Reading the interface between a minibinder and a DUF4160 protein

The starting design is a minibinder of 75 residues in three helices. It rests its first helix against a strand and a helix of its target, a DUF4160 domain-containing protein from Sphingomonadaceae. All structures and binding outcomes here are computed, and none is measured in the lab.

Target sequence: MPTIWREANLRIMIYTDDHAPPHVHVFGNGETKIALTGQNGQAEVVRIVGADLRESRRALEIVREKRDYLIEKWNDIHG

Starting design: MSEAERRRYRNARGKLMLALVNMDGLPMSRADAREVARMFRALDDMFKRGFSDPEDVEARVRRARRILRRARAAA

Structure prediction before any mutation:
């Protein structure tokens, strides 16, 4: 299972069998699914399962900071 | 309370949470910021109580989505 980035208790993953549009899965106590290409060019949360509000906000913050890197990794895997 | 009503509540609560999380870092008016703060408090109260009237939560979702659209347009 490819962990692409780890920060504190959060793991960011890209699944090899996922499809466009580009997205990542962030795991902590729960899961936050984040699209890397939003309509305004910003990453945005598309699904929250079991993560609380603080974890989901932290996940979005990290993914936005690392967006360009995560898109490169998505393209490395799926491009 | 029925299983259908509980499912409706959970779905609406999830939509509200999703809208609020996606507002992070966006510009908004003082009035919208106050409304958003009230929505965060309402969401916290929902988690403490474990339930709220699904229609009331859905109304909050509609307002949250309007605020989010304004914030994105202003960004």
């Amino acid at each position: 299972m490819p962990t692409i980035w780890r920060e504190a208790n959060l793991r960011i993953m890209i699944y090899t069998d996922d499809h466009a549009p580009p997205h990542v899965h962030v795991f902590g106590n729960g899961e936050t699914k984040i699209a890397l290409t939003g309509q305004n060019g910003q990453a945005e949360v598309v699904r929250i399962v079991g993560a609380d509000l603080r974890e989901s906000r932290r996940a979005l913050e990290i993914v936005r900071e690392k967006r360009d890197y995560l898109i490169e990794k998505w393209n490395d895997i799926h491009g | 309370m029925s299983e259908a009503e509980r499912r409706r509540y959970r779905n609406a609560r999830g939509k509200l949470m999703l809208a609020l999380v996606n507002m992070d870092g966006l510009p908004m008016s003082r009035a919208d910021a106050r409304e958003v703060a009230r929505m965060f408090r309402a969401l916290d109260d929902m988690f403490k109580r474990g339930f709220s009237d699904p229609e009331d939560v859905e109304a909050r979702v509609r307002r949250a989505r309007r605020i989010l659209r304004r914030a994105r347009a202003a960004a």

Along the binder's first helix, Met17 lies against target Ile48, Asp52 and Leu53, while Leu18 covers Val45, Val46 and Ile48 on the target strand. Binder Val21 sits between that strand and the target helix, touching Val45, Ser56 and Arg57. Its neighbour Asn22 also touches target Val45 and forms a hydrogen bond to its backbone.

In the loop that follows, binder Asp24 makes a salt bridge with target Arg57 and a backbone hydrogen bond to target Arg64. From the binder's second helix, Phe40 and Leu43 reach target Leu53, and Phe40 also leans on Arg57. The third helix supplies Arg72, which pairs with target Glu44. Each round edits the best design so far, called the template.

Would N22F strengthen how the binder grips the target? No, the predicted grip is far weaker. Phenylalanine has no side-chain amide to form the hydrogen bond with target Val45, and its ring needs more room. Either could matter, but the variant cannot be placed reliably on the target, so there are no new contacts to read.

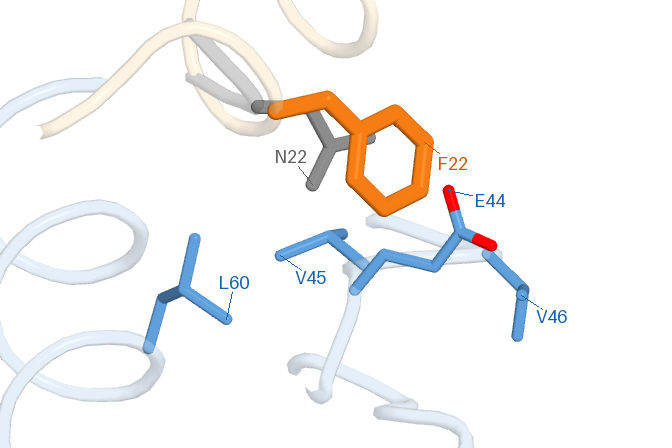
N22F is laid onto the template's pose near target Glu44, Val45, Val46 and Leu60, with the old side chain gray, the new one orange and target residues blue. The close-ups each come from a single predicted structure, whose polar contacts are dashed; the text follows the consensus of the predictions, so the two can differ.

Does N22Y undermine what the template already does well? Yes, predicted binding suffers badly. Tyrosine can form hydrogen bonds, but its hydroxyl sits at the far end of a ring, probably too distant to stand in for asparagine at the backbone of target Val45. Again, no dependable bound arrangement emerges.

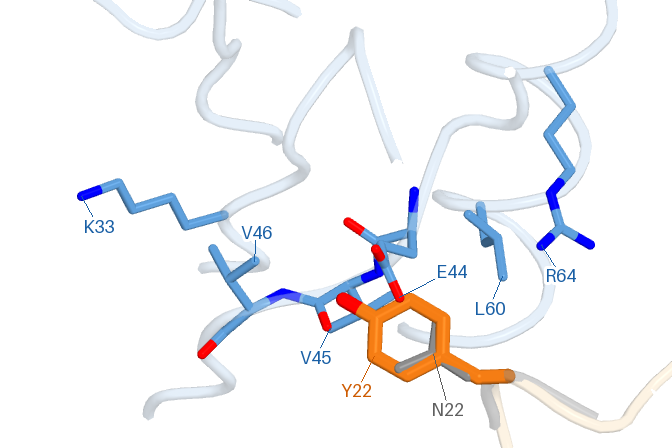
N22Y is overlaid on the template's pose, with target Lys33, Glu44, Val45, Val46, Leu60 and Arg64.

In terms of binding, is the N22M variant an improvement or a regression? A large regression, by the prediction, with the binder's position left uncertain. Methionine is flexible and slimmer than the aromatic residues, so a bulky ring is unlikely to be the whole problem. The loss of the short amide that bonds to target Val45 looks like the common cause.

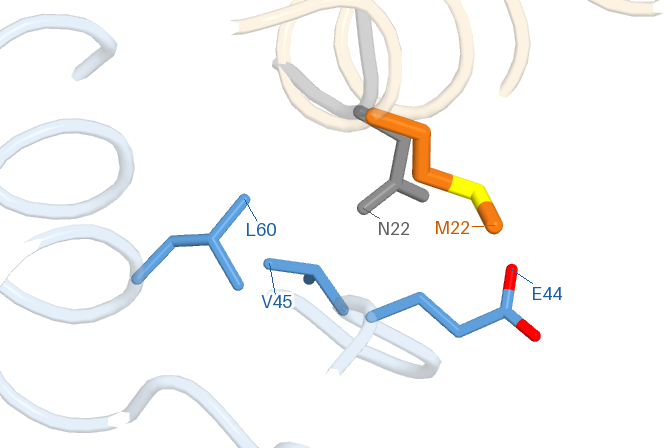
N22M is laid onto the template's pose beside target Glu44, Val45 and Leu60.

Judge the V21E variant: does binding drop? Yes, it is predicted to drop steeply, and no trustworthy placement is found. Valine fills a partly nonpolar spot among target Val45, Ser56 and Arg57. Although the arginine offers an opposite charge, burying a carboxylate there probably costs more in lost contact with water than any pairing returns. The starting design remains the template.

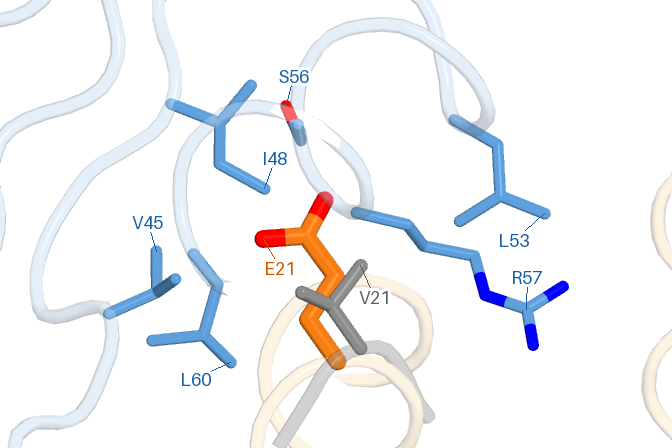
V21E is overlaid on the template's pose among target Val45, Leu53, Ser56 and Arg57.

Does F40E leave binding unchanged? No, predicted binding goes up by a wide margin. The phenylalanine on the binder's second helix rests against target Leu53 and Arg57, whereas the glutamate forms a salt bridge with Arg57. Binder Asp24 gives up its own bridge to that arginine, and binder Leu20 replaces Met17 against Leu53. Position 40 seems a good place from which to meet the positive charge, though the nearby shifts may also contribute. F40E joins the template.

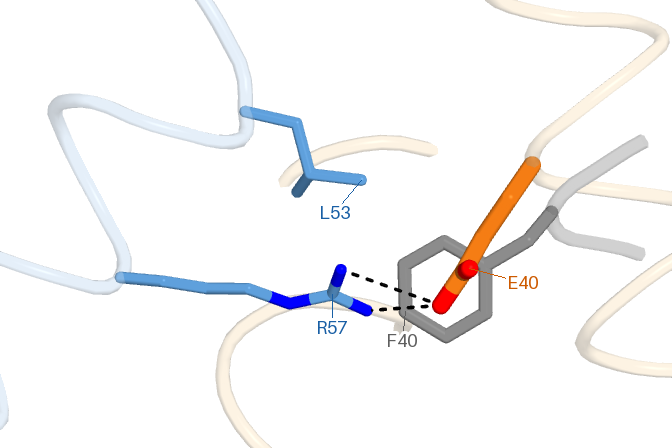
F40E is shown with target Leu53 and Arg57.

What does N22Y do to affinity now that the binder carries Glu40? It lowers the computed affinity sharply, and the binder again has no reliable position. The salt bridge from the second helix apparently cannot make up for replacing the asparagine at target Val45.

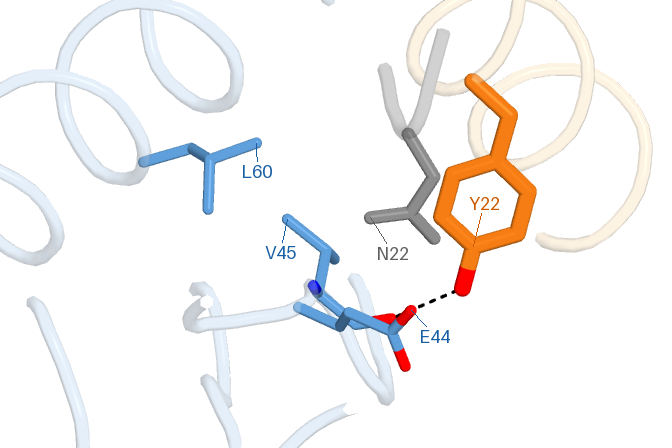
N22Y is shown beside target Glu44, Val45 and Leu60.

Would M17L tighten the binder's hold? No, it weakens the modelled hold. In this template the methionine touches target Ile48 and Asp52, while leucine keeps Ile48 and trades Asp52 for Leu53. That looks like a reasonable exchange for a nonpolar side chain, so the contacts do not explain the loss. Met17 stays.

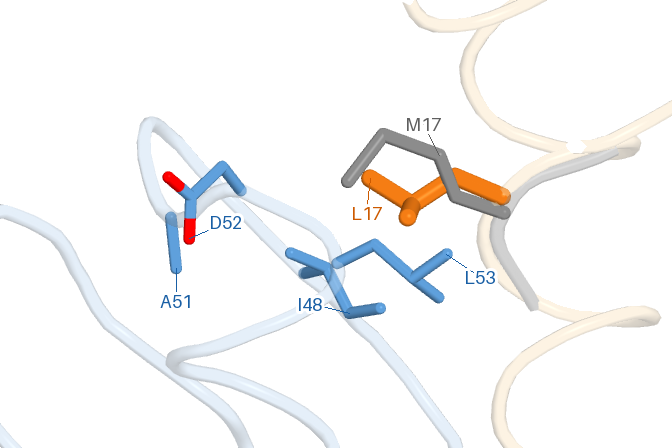
M17L is shown with target Ile48, Ala51, Asp52 and Leu53.

Does L18V undermine the template's fit to the target? No, it builds on it, and predicted binding improves. Valine keeps leucine's contacts with target Val45, Val46 and Ile48 and adds Arg47. Elsewhere, binder Met17 regains target Leu53, and binder Val21 reaches target Leu60. A shorter side chain may let the helix settle closer to the strand, which would explain how removing a carbon widens the contact. L18V is carried forward.

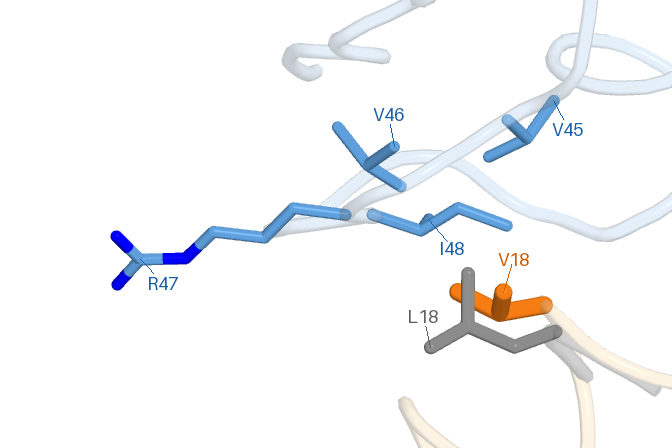
L18V is shown with target Val45, Val46, Arg47 and Ile48.

Is the S29T variant an improvement or a regression over the template? Neither; its predicted binding is on par. Position 29 lies in a binder loop, where neither serine nor threonine keeps any lasting contact with the target, so the extra methyl group presumably has nothing to act on. The template keeps Ser29.

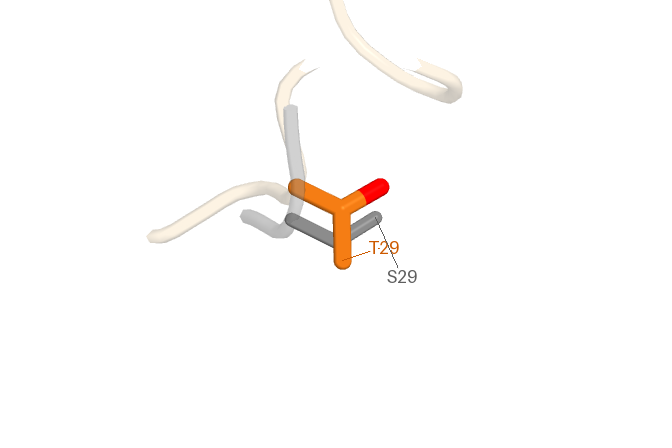
S29T is shown with no target residue near enough to draw.

Judge the V21L+L43V variant: does binding fall? No, in the prediction it climbs. Binder Leu21 keeps target Val45, Ser56 and Arg57 and exchanges Leu60 for Leu53, just as the shortened residue 43 all but lets go of Leu53. Binder Asp24 recovers its salt bridge with target Arg57, and binder Phe47 comes to rest on Ala51 and Asp52 in the target loop. One side chain may be growing into room that the other vacates, but the edits arrive together and neither can take the credit alone. Both enter the template.

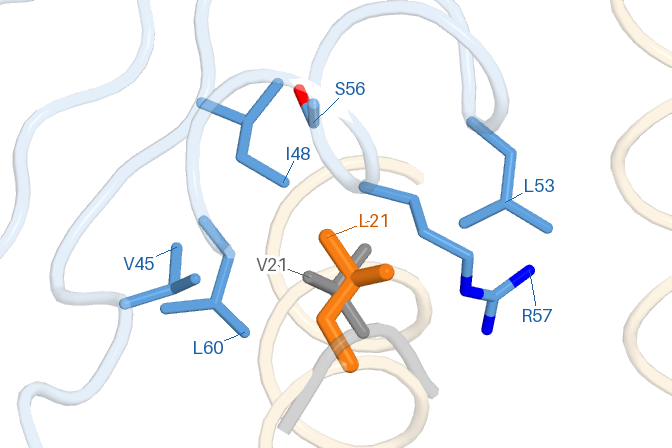
V21L is shown among target Val45, Ile48, Leu53, Ser56, Arg57 and Leu60.

Does N22M+F47W leave binding unchanged? No, computed binding goes far down. Binder Met22 touches target Glu44 and Val45, as the asparagine does in this template, and adds Leu60, but the hydrogen bond to the Val45 backbone is gone. Binder Trp47 keeps target Ala51 and Asp52 and adds Gly50. Meanwhile binder Val18 loses target Val46, and binder Asp24 loses its backbone bond to target Arg64. The earlier N22M result makes position 22 the likelier cause, although the tryptophan is not tested alone. Neither edit is kept.

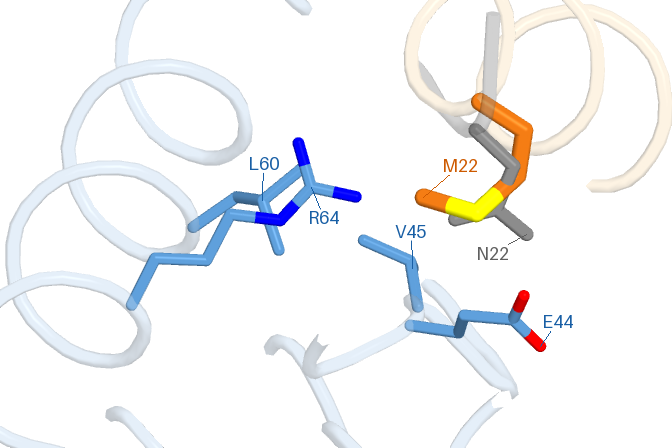
N22M is shown with target Glu44, Val45, Leu60 and Arg64.

What does F47L do to the binder's affinity? Nothing meaningful; the predicted affinity holds steady. Leucine retains target Asp52 but no longer reaches Ala51, and binder Val18 slips away from target Val46 and Arg47. These contacts seem to count for little here, and an aromatic ring at position 47 appears optional. With no clear gain, Phe47 remains.

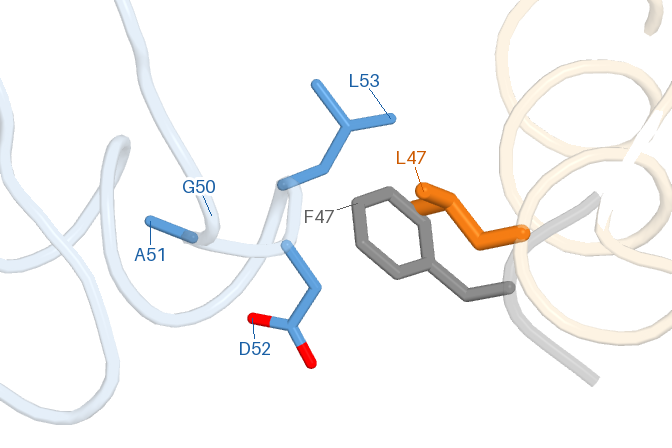
F47L is shown with target Gly50, Ala51, Asp52 and Leu53.

Would E40S strengthen the grip? No, modelled binding stays roughly where it was. The glutamate touches target Leu53 and pairs with Arg57, while serine only grazes both. This qualifies the lesson of F40E, since that gain may have come partly from removing phenylalanine. It is also possible that binder Asp24, which again bridges to Arg57, makes a second acid dispensable. Glu40 stays in the template.

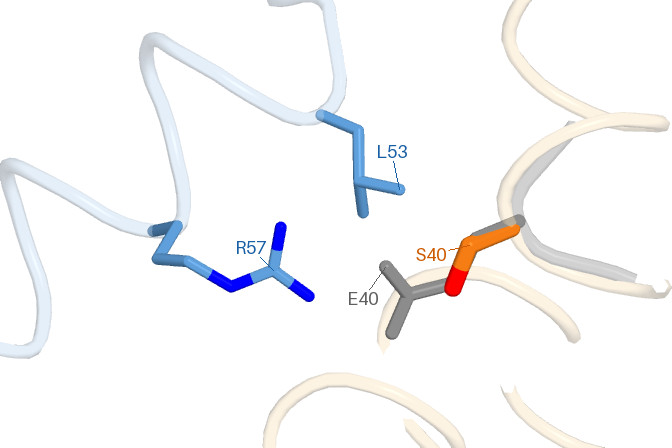
E40S is shown with target Leu53 and Arg57.

Does L21I undermine what the template does well? Yes, it is predicted to bind less well. Isoleucine keeps target Leu53, Ser56 and Arg57 and picks up Leu60, but loses Val45 on the strand. Binder Asp24 gains packing against target Arg57 while losing its backbone bond to Arg64. Leucine and isoleucine are the same size, so shape is the likely cause: branching next to the backbone may suit this template less well.

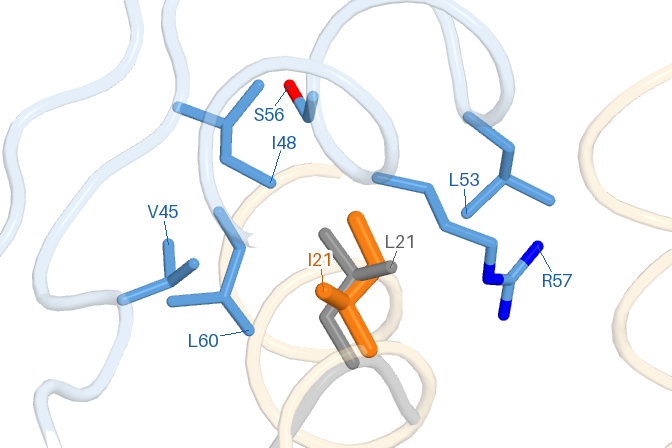
L21I is shown among target Val45, Leu53, Ser56, Arg57 and Leu60.

For binding, is the M17G variant a step forward or a step back? Neither; it is computed to perform about as well as the template. Methionine lies against target Ile48, Asp52 and Leu53, whereas glycine only brushes Ile48 and Leu53. The side chain therefore seems to add little overall. The earlier cost of leucine may reflect an awkward shape more than a need for methionine, though the two rounds use different templates. Met17 is retained.

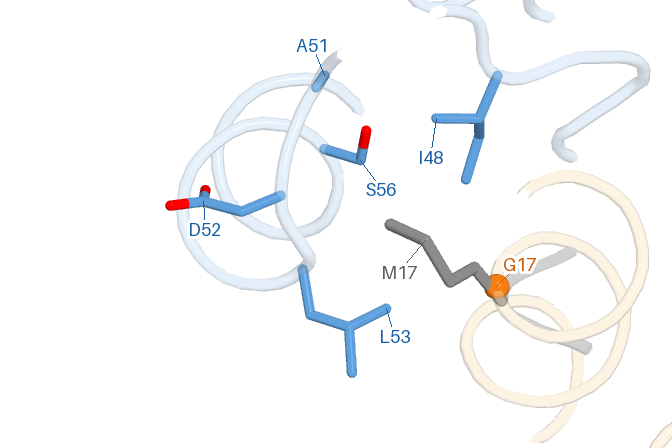
M17G is shown with target Ile48, Ala51, Asp52, Leu53 and Ser56.

Judge the L21Q variant: does binding to the target drop? Yes, the predicted drop is large. Glutamine forms hydrogen bonds to target Ser56 and the backbone of Leu53 and still lies against Ser56 and Arg57, but it gives up leucine's packing with Val45 and Leu53. Binder Asp24 also switches its salt bridge from target Arg57 to Arg64. The new hydrogen bonds probably just replace those the amide would make with water, leaving nothing to repay the lost nonpolar contact. Leu21 stays.

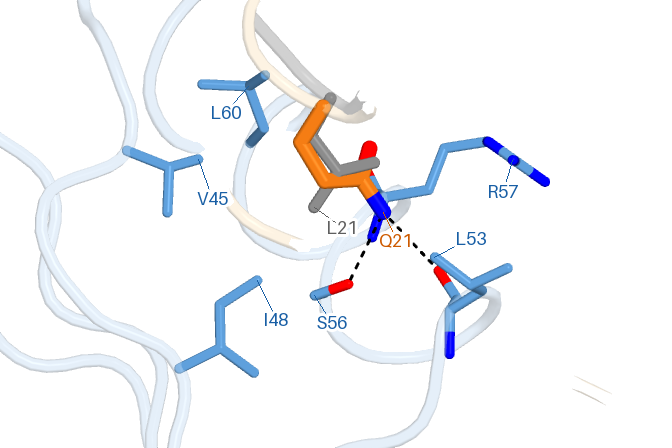
L21Q is shown among target Val45, Leu53, Ser56 and Arg57.

Does N22E+F47R leave binding as it is? No, predicted binding falls a long way, and the variant has no dependable placement. A glutamate side chain cannot donate a hydrogen bond to the backbone of target Val45, and it would bring negative charge near target Glu44. Arginine might in principle pair with target Asp52, which the phenylalanine touches, but nothing confirms this. The edits cannot be separated, although the result matches every other replacement of Asn22. Neither is adopted.

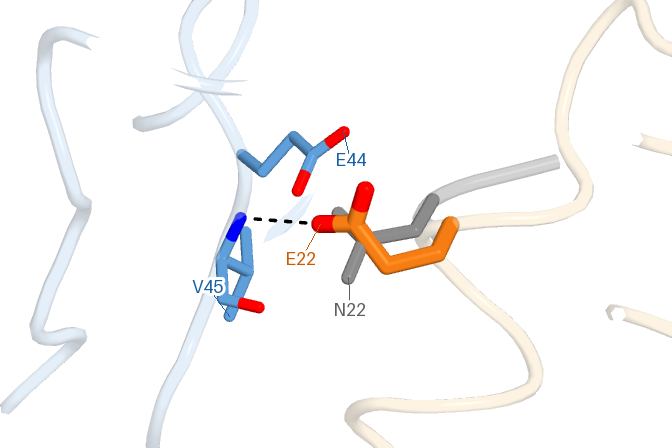
N22E is laid onto the template's pose beside target Glu44 and Val45.

The best design overall carries L18V+V21L+F40E+L43V. It is predicted to bind far better than the starting design, and its interface is modelled with confidence.

Final design: MSEAERRRYRNARGKLMVALLNMDGLPMSRADAREVARMERAVDDMFKRGFSDPEDVEARVRRARRILRRARAAA

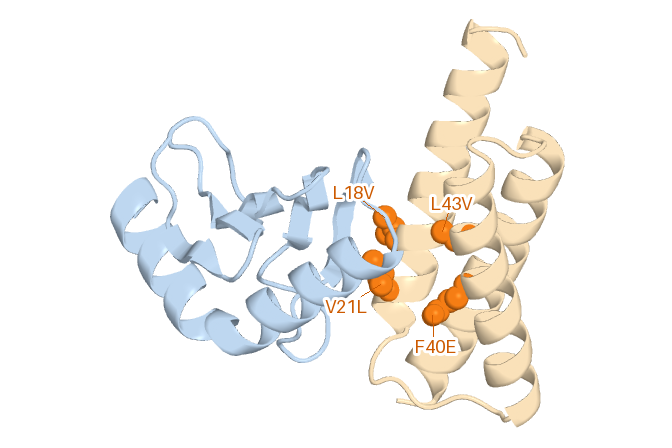
The whole final complex shows the target in pale blue and the binder in pale orange, with side chains that differ from the start as orange spheres.

For this target, the predictions favor a binder whose first helix fits closely against both the strand from Glu44 to Ile48 and the helix bearing Leu53, Ser56 and Arg57. Binder positions 21 and 22 appear to carry the interface. Position 22 calls for asparagine, bonded to the backbone of target Val45, since every variant with an aromatic residue, methionine or glutamate there fares far worse. Position 21 calls for a nonpolar side chain that spans strand and helix, with leucine, alongside valine at 43, the best option tried. At position 18, compact valine suits the strand better than leucine.

Around this core, the favored design meets target Arg57 with Asp24 and Glu40, and target Glu44 with Arg72, though Asp24 and Arg72 are never varied. There is more freedom at the edges, where binder Gly17, Thr29, Ser40 and Leu47 each leave predicted binding about level. The choices the predictions warn against are replacing Asn22, putting glutamate, glutamine or, less severely, isoleucine at 21, using leucine at 17, and leaving phenylalanine at 40.